The target is stringent starvation protein B from Hydrogenimonas.

Target sequence: MIVKLVNSPDFRDMMQAHLKDMIAFLLDEGLAFGLLCNIEHVDFDPPLPSELYEQLPSVTLFMIAGYTFESFELSERKIYFEAGFGPQNFGSVVSMPILAVLQVIVEETPLLINMALPQETEEIQKEKPGEKSSMEAFLSNPENRKFIKKS

Starting binder sequence: QLFPPFLKIIDIEKDGDEATVTLEDKDGNLYEADADGYPVDDLLPEAYLPSDDSVALFTKDGNQMIAPAKRIN

Here is the predicted structure of the unmutated complex.
């Protein structure tokens, strides 16, 4: 049940809007914040040297502070910021879908937790029958059909 | 599982280009990180454990460094 709900298009749209609104609020207040991200959806331009990229955990925290905060750009569906990596401060533009953000954190406290997955890339690359079966099971329940109708 | 295991820097010992950072989690566990060559004077106190053998450190500008680390207590 829950897996199908959090993968629905309506839930993704709602979470994307909430993430965008929360991040925009923190930017407007001038408050530093953390973004806990699924690294597989994050792009680096220029790409990080292999030794730096391989050190990043699959769930990576980015600290948006100082210059990284000043460089931060937020569009309808994507995030961009400039950051340095490693002891020699290798510079790269970091970009990701907003939905790649798992948590928005201030002072070690998650202010917003995103349970939705980035749409198409994640689902296309995941060939796990169980997730599709859970989605089909969710929609087979008549009471869940109300999520199909729109006003 | 979605939140990182946060640490706080409690001490920095620097000798030329060599540097050692001591960190503490909320349970009182202590960690020691090898921060040789890092700009340790610019580090934020916030850090976290991305793995059993390393710590992620951040500067005031949001730059990130992964340093080798070990638990010491």
């Amino acid at each position: 049940m829950i897996v199908k709900l959090v993968n629905s298009p309506d839930f993704r749209d709602m979470m994307q809007a909430h993430l965008k609104d929360m991040i925009a609020f923190l930017l407007d207040e001038g408050l530093a914040f953390g973004l806990l991200c699924n690294i597989e959806h994050v792009d680096f331009d220029p790409p990080l040297p292999s030794e730096l990229y391989e050190q990043l955990p699959s769930v990576t925290l980015f600290m948006i502070a100082g210059y990284t905060f000043e460089s931060f750009e937020l569009s309808e569906r994507k995030i961009y910021f400039e950051a340095g990596f490693g002891p020699q401060n290798f510079g790269s533009v970091v970009s990701m879908p907003i939905l790649a953000v798992l948590q928005v954190i201030v002072e070690e406290t998650p202010l917003l937790i995103n349970m939705a997955l980035p749409q198409e890339t994640e689902e296309i690359q995941k060939e796990k029958p169980g997730e599709k079966s859970s989605m089909e099971a969710f929609l087979s329940n008549p009471e869940n059909r109300k999520f199909i109708k729109k006003s | 599982q979605l939140f990182p295991p946060f640490l706080k820097i409690i001490d920095i010992e620097k000798d030329g280009d060599e540097a050692t950072v001591t960190l503490e989690d909320k349970d009182g566990n202590l960690y020691e990180a090898d921060a040789d060559g890092y700009p340790v004077d610019d580090l934020l106190p916030e850090a976290y454990l991305p793995s059993d053998d390393s710590v992620a450190l951040f500067t005031k500008d949001g730059n990130q460094m992964i340093a080798p680390a070990k638990r010491i207590n």

Every structure and outcome here is a computed prediction, not a laboratory measurement.

Trial 1. How would you rate these binder changes: F to L at position 3, T to I at 22 and Y to F at 38?

Result: Beneficial, by prediction, and this design becomes the reference. In the binder's opening loop, F3 only grazes target Q103, whereas L3 packs against target P110. Loop residue 38 sheds its hydroxyl and still rests on target P87, while strand residue 22 makes no lasting contact. Added nonpolar packing may help, but no change is tested alone.

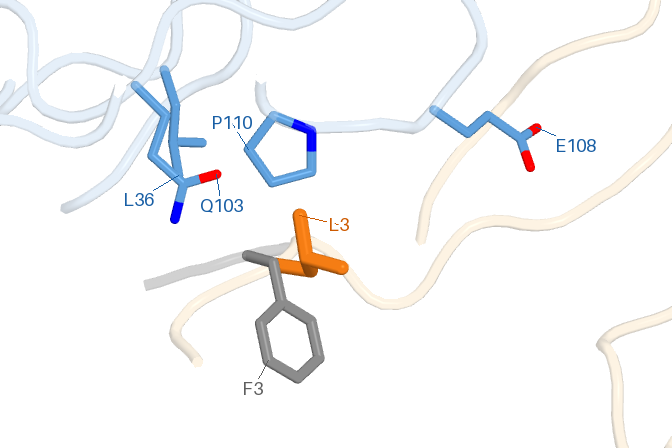
F to L at position 3 near target Q103 and P110, with the old side chain gray, the new one orange and target residues blue. The close-ups each come from a single predicted structure, whose polar contacts are dashed; the text goes by what most predictions agree on, which may be fewer bonds.

Trial 2. With L to T at position 2 and D to W at 61, is the binder stronger or weaker than the reference?

Result: Weaker, in prediction, so the reference stays. Binder loop residue D61 hydrogen-bonds to the backbone of target Y67 and T68; bulky W barely reaches them, and neighboring bonds disappear too. Residue 2 also loses its backbone bond to target Q103.

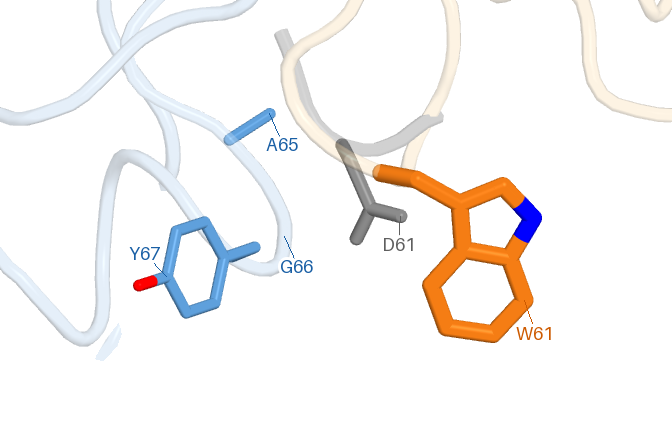
D to W at position 61, with target A65, G66 and Y67.

Trial 3. Do P to Y at position 4 and I to P at 66 reduce binding?

Result: Yes, the predicted drop is large. Binder Y4 keeps proline's contacts with target L36 and I105 and adds Q103, but binder L3 leaves target P110. In the binder's last strand, residue 66 keeps target Q55 and loses L56. Removing one proline and adding another may disturb the backbone.

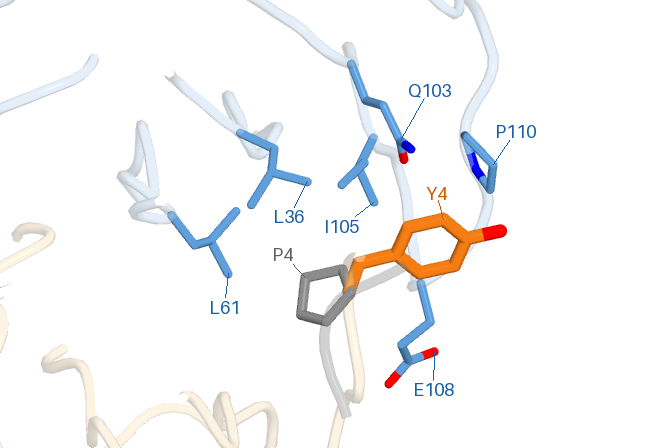
P to Y at position 4, with target L36, Q103 and I105.

Trial 4. True or false: with L to A at position 2, G to A at 37 and I to N at 66, the binder falls behind the reference.

Result: True, it is expected to bind less well. Binder N66 gains a hydrogen bond to target Q55's backbone but gives up nonpolar contact with L56, perhaps a poor trade. Binder A2 loses the bond to target Q103, and loop residue 37 still only brushes target P87.

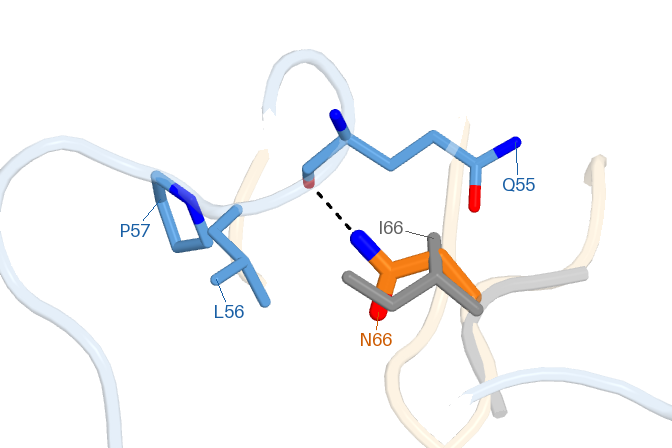
I to N at position 66, with target Q55, L56 and P57.

Trial 5. Suppose we introduce E to H at position 46, G to A at 62 and N to Q at 63. What happens to binding?

Result: It would probably weaken greatly. Binder H46 gains a hydrogen bond to target E108. However, residue 62 loses its backbone bond to target A65, and the longer Q63 bonds to target G86 instead of G84 and N89. Binder D61's bonds vanish too, suggesting that this stretch needs a precise fit.

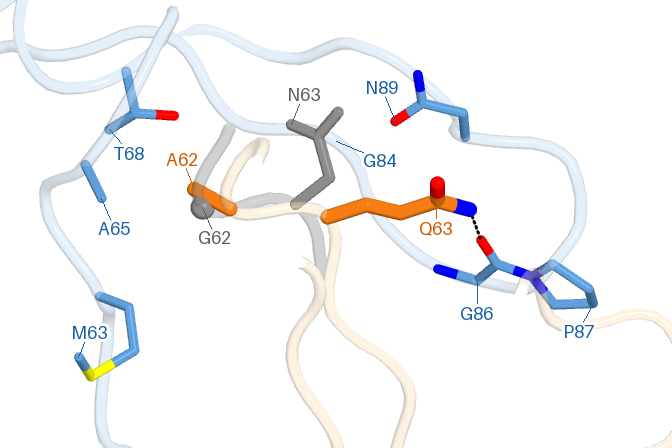
N to Q at position 63 and G to A at 62, with target A65, G84, G86 and N89.

Trial 6. How would you rate L to H at position 2 with E to R at 46?

Result: Neutral, most likely, and neither is kept. On a binder strand, R46 forms a salt bridge with target E108, which the like-charged E46 hardly touched. Binder H2 loses the backbone bond to target Q103. The effects may cancel, or both may be small.

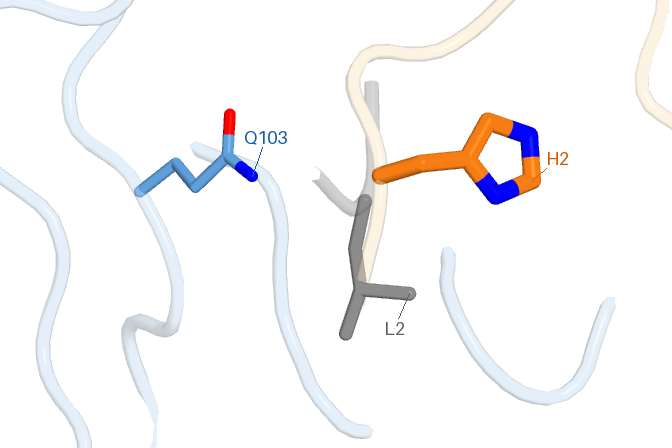
L to H at position 2, beside target Q103.

Trial 7. Is a binder with L to E at position 3, F to M at 6 and F to R at 38 stronger or weaker?

Result: Weaker, according to the model. The newly charged residues 3 and 38 lose their packing on target P110 and P87, whose rings plausibly prefer nonpolar partners. In the binder's first strand, residue 6 retains target L61 and E108 but loses I105.

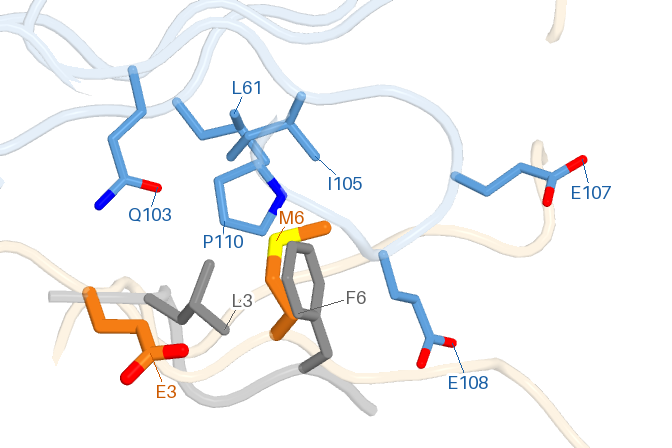
F to M at position 6 and L to E at 3, with target L61, I105 and P110.

Trial 8. Do E to K at position 46 and Y to M at 48 reduce binding?

Result: Yes, sharply, in prediction. Binder strand residue Y48 lies against target P57 and L61 and hydrogen-bonds to the L61 backbone. Methionine, lacking the ring and hydroxyl, keeps only the L61 packing. Binder K46 meets target E108, as R46 did without overall harm, so suspicion falls on position 48.

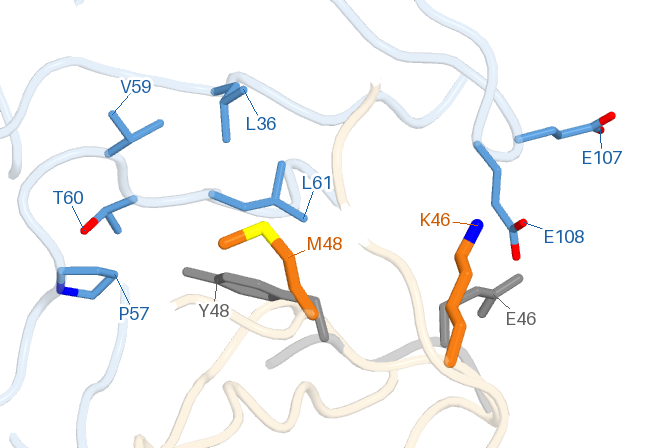
Y to M at position 48 and E to K at 46, with target P57, L61 and E108.

Trial 9. True or false: L to P at position 2, F to M at 6 and P to Q at 50 leave the binder weaker than the reference.

Result: False; predicted binding is about the same, and the reference stays. Binder loop residue 50 still rests on target P57. Residue 2 loses its bond to target Q103, and residue 6 leaves target L61 and I105. Binder L3 shifts onto I105, possibly compensating.

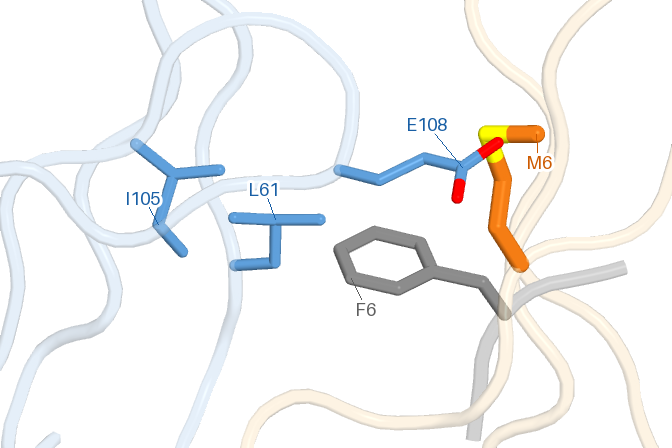
F to M at position 6, with target L61, I105 and E108.

Trial 10. Suppose we make P to L at position 50 and Q to S at 64. What follows?

Result: Binding would probably weaken greatly, and no reliable pose emerges. In the reference, binder P50 touches target P57, and Q64 pairs its backbone with target G84 and G86. Serine could in principle pair likewise, so those bonds alone do not explain the loss.

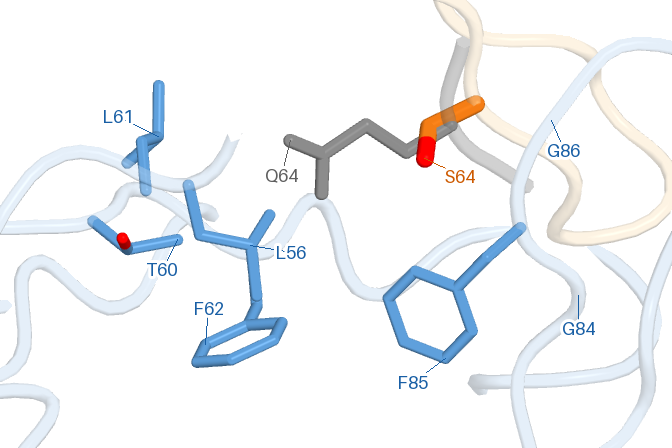
Q to S at position 64, with target G84, F85 and G86.

Trial 11. How would you rate Y to Q at position 48, D to T at 61 and Q to A at 64?

Result: Very harmful, most likely. The model cannot place the binder with confidence. These positions previously bonded to target L61, Y67, T68, G84 and G86, so several anchors may be failing together.

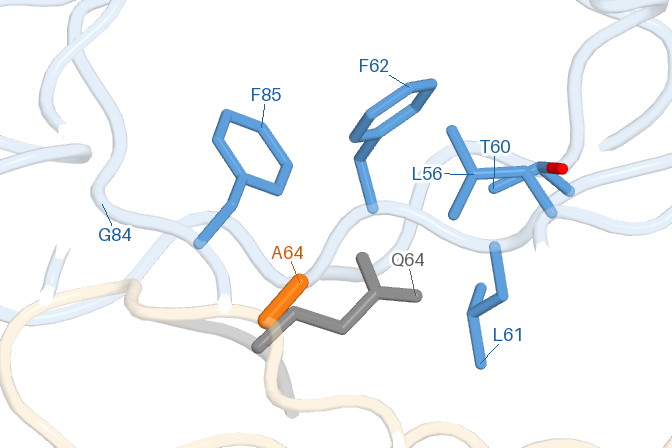
Q to A at position 64, with target L61, G84 and F85.

Trial 12. Do D to T at position 61 and M to S at 65 give a stronger or weaker binder?

Result: Much weaker, by prediction. Binder T61 preserves the backbone bonds to target T68 but loses aspartate's hold on Y67. In the last strand, small, polar S65 touches target G86 but no longer P87. Side-chain reach and chemistry appear to matter even where backbone bonds survive.

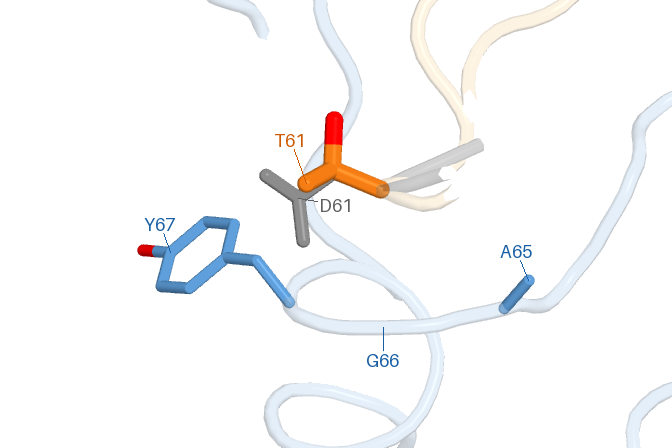
D to T at position 61, with target G66 and Y67.

Trial 13. Do M to Y at position 65 and I to L at 66 reduce binding?

Result: Yes, the computed loss is large, with no trustworthy pose. Binder M65 had covered target G86 and P87, and I66 target Q55 and L56. Both replacements remain largely hydrophobic, so shape may be the problem.

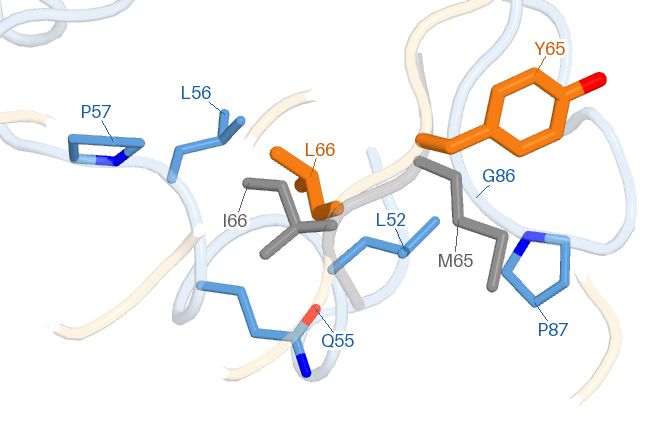
I to L at position 66 and M to Y at 65, with target Q55, L56, G86 and P87.

Trial 14. True or false: with F to L at position 6, Y to H at 48 and M to I at 65, the binder no longer matches the reference.

Result: True, it is predicted to bind far less well. Binder H48 touches target T60 and L61 but loses P57 and the hydrogen bond. Binder L6 only skims target L61 and I105, and I65 scarcely meets target G86. These shorter side chains seem to leave gaps.

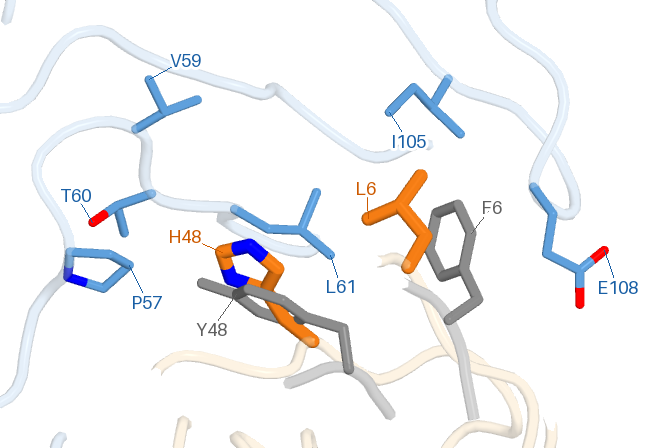
Y to H at position 48 and F to L at 6, with target P57, L61 and I105.

Trial 15. Suppose we introduce L to F at position 3 and E to V at 46. What happens?

Result: Binding would likely improve, and this becomes the reference. The restored binder F3 packs on target P110, as leucine did. V46 settles against target E108, plausibly helped by removing a like charge. Binder Q64 also gains a bond to the backbone of target L61.

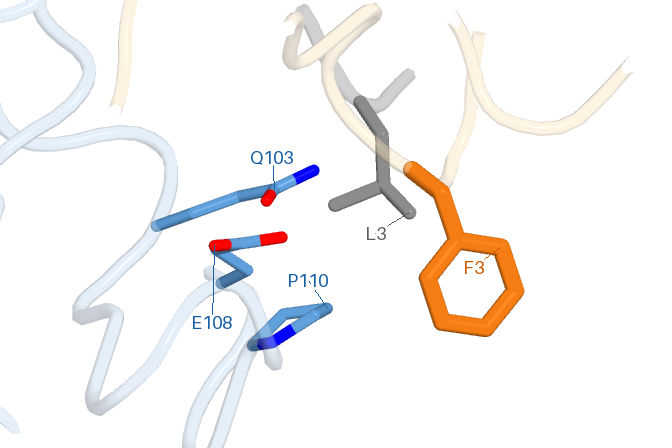
L to F at position 3, with target Q103, E108 and P110.

Trial 16. How would you rate F to L at position 6, D to R at 61 and Q to F at 64?

Result: Very harmful, most likely. Binder F64 keeps its backbone pairing and adds packing on target L56, T60 and F62, but cannot make glutamine's bond to L61. Binder R61 loses the bonds to target Y67 and T68, and L6 retains only target E108. Extra packing apparently cannot cover these losses.

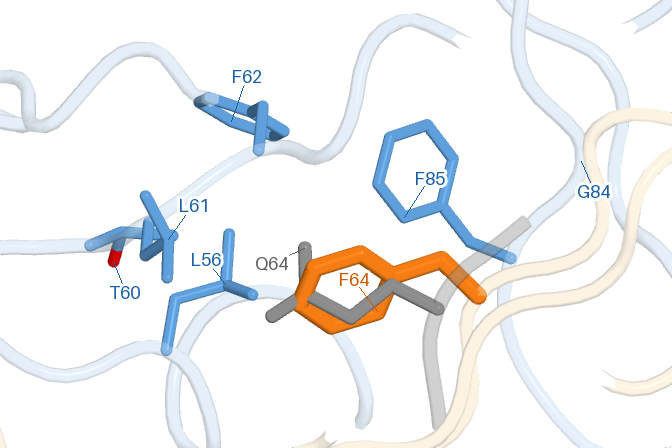
Q to F at position 64, with target L56, T60, L61 and F62.

Trial 17. With L to E at position 44 and A to V at 69, is the binder stronger or weaker?

Result: Stronger, in prediction, and it becomes the reference. Binder loop residue L44 only grazed target M63, and neither E44 nor strand residue V69 makes a steady contact. Elsewhere, binder Y48 gains target T60 while G62 loses its bond to target A65. The contacts do not clearly explain the gain.

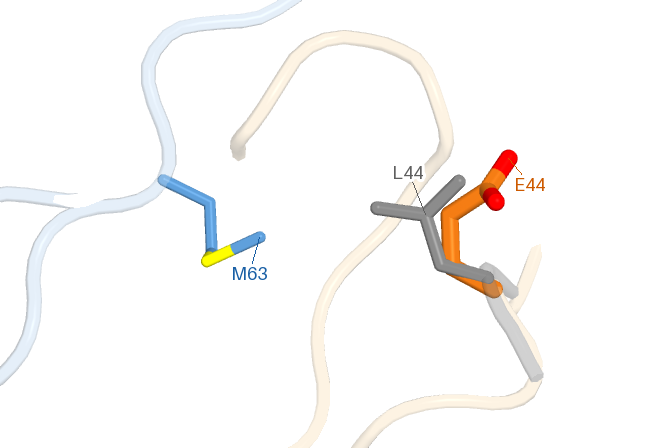
L to E at position 44, near target M63.

Trial 18. Do Y to Q at position 48, P to V at 50 and M to Y at 65 reduce binding?

Result: Yes, greatly, in prediction, leaving no dependable pose. In the reference, binder Y48 packs on target L36, T60 and L61 and bonds to the V59 backbone, while P50 and M65 cover target P57 and P87. Glutamine probably cannot replace that aromatic surface, though any of the changes could contribute.

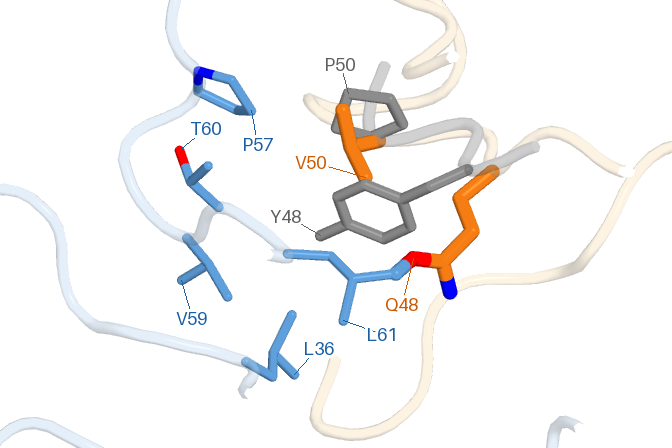
Y to Q at position 48 and P to V at 50, with target L36, P57, V59 and L61.

The best design comes from trial 17 and is predicted to bind far better than the start. It carries I22, F38, E44, V46 and V69, with position 3 back to F.

Final binder sequence: QLFPPFLKIIDIEKDGDEATVILEDKDGNLYEADADGFPVDDLEPVAYLPSDDSVALFTKDGNQMIAPVKRIN

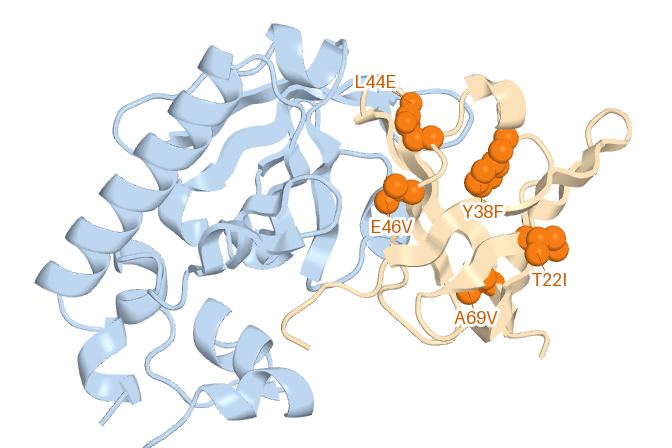
The final complex, with the target pale blue, the binder pale orange and side chains that differ from the start as orange spheres.

The predictions favor keeping binder residues 61 to 66 intact: D61 bonding to target Y67 and T68, a small G62, N63 and Q64 bonding around target G84 to N89, flexible M65 over target P87, and branched, nonpolar I66 against target L56. They also favor Y48, whose ring and hydroxyl suit the target strand around L61. Nonpolar binder residues complete the interface: F3 on target P110, P4 and F6 on I105, F38 on P87, F58 on L61 and M63, and uncharged V46 beside E108.

Binder positions 2, 6 and 50 tolerate some substitutions. The modelled outcomes argue against charges at 3 and 38, and against replacing Y48 or residues 61 to 66, even with similar side chains. Because changes always come in groups, these preferences remain inferences.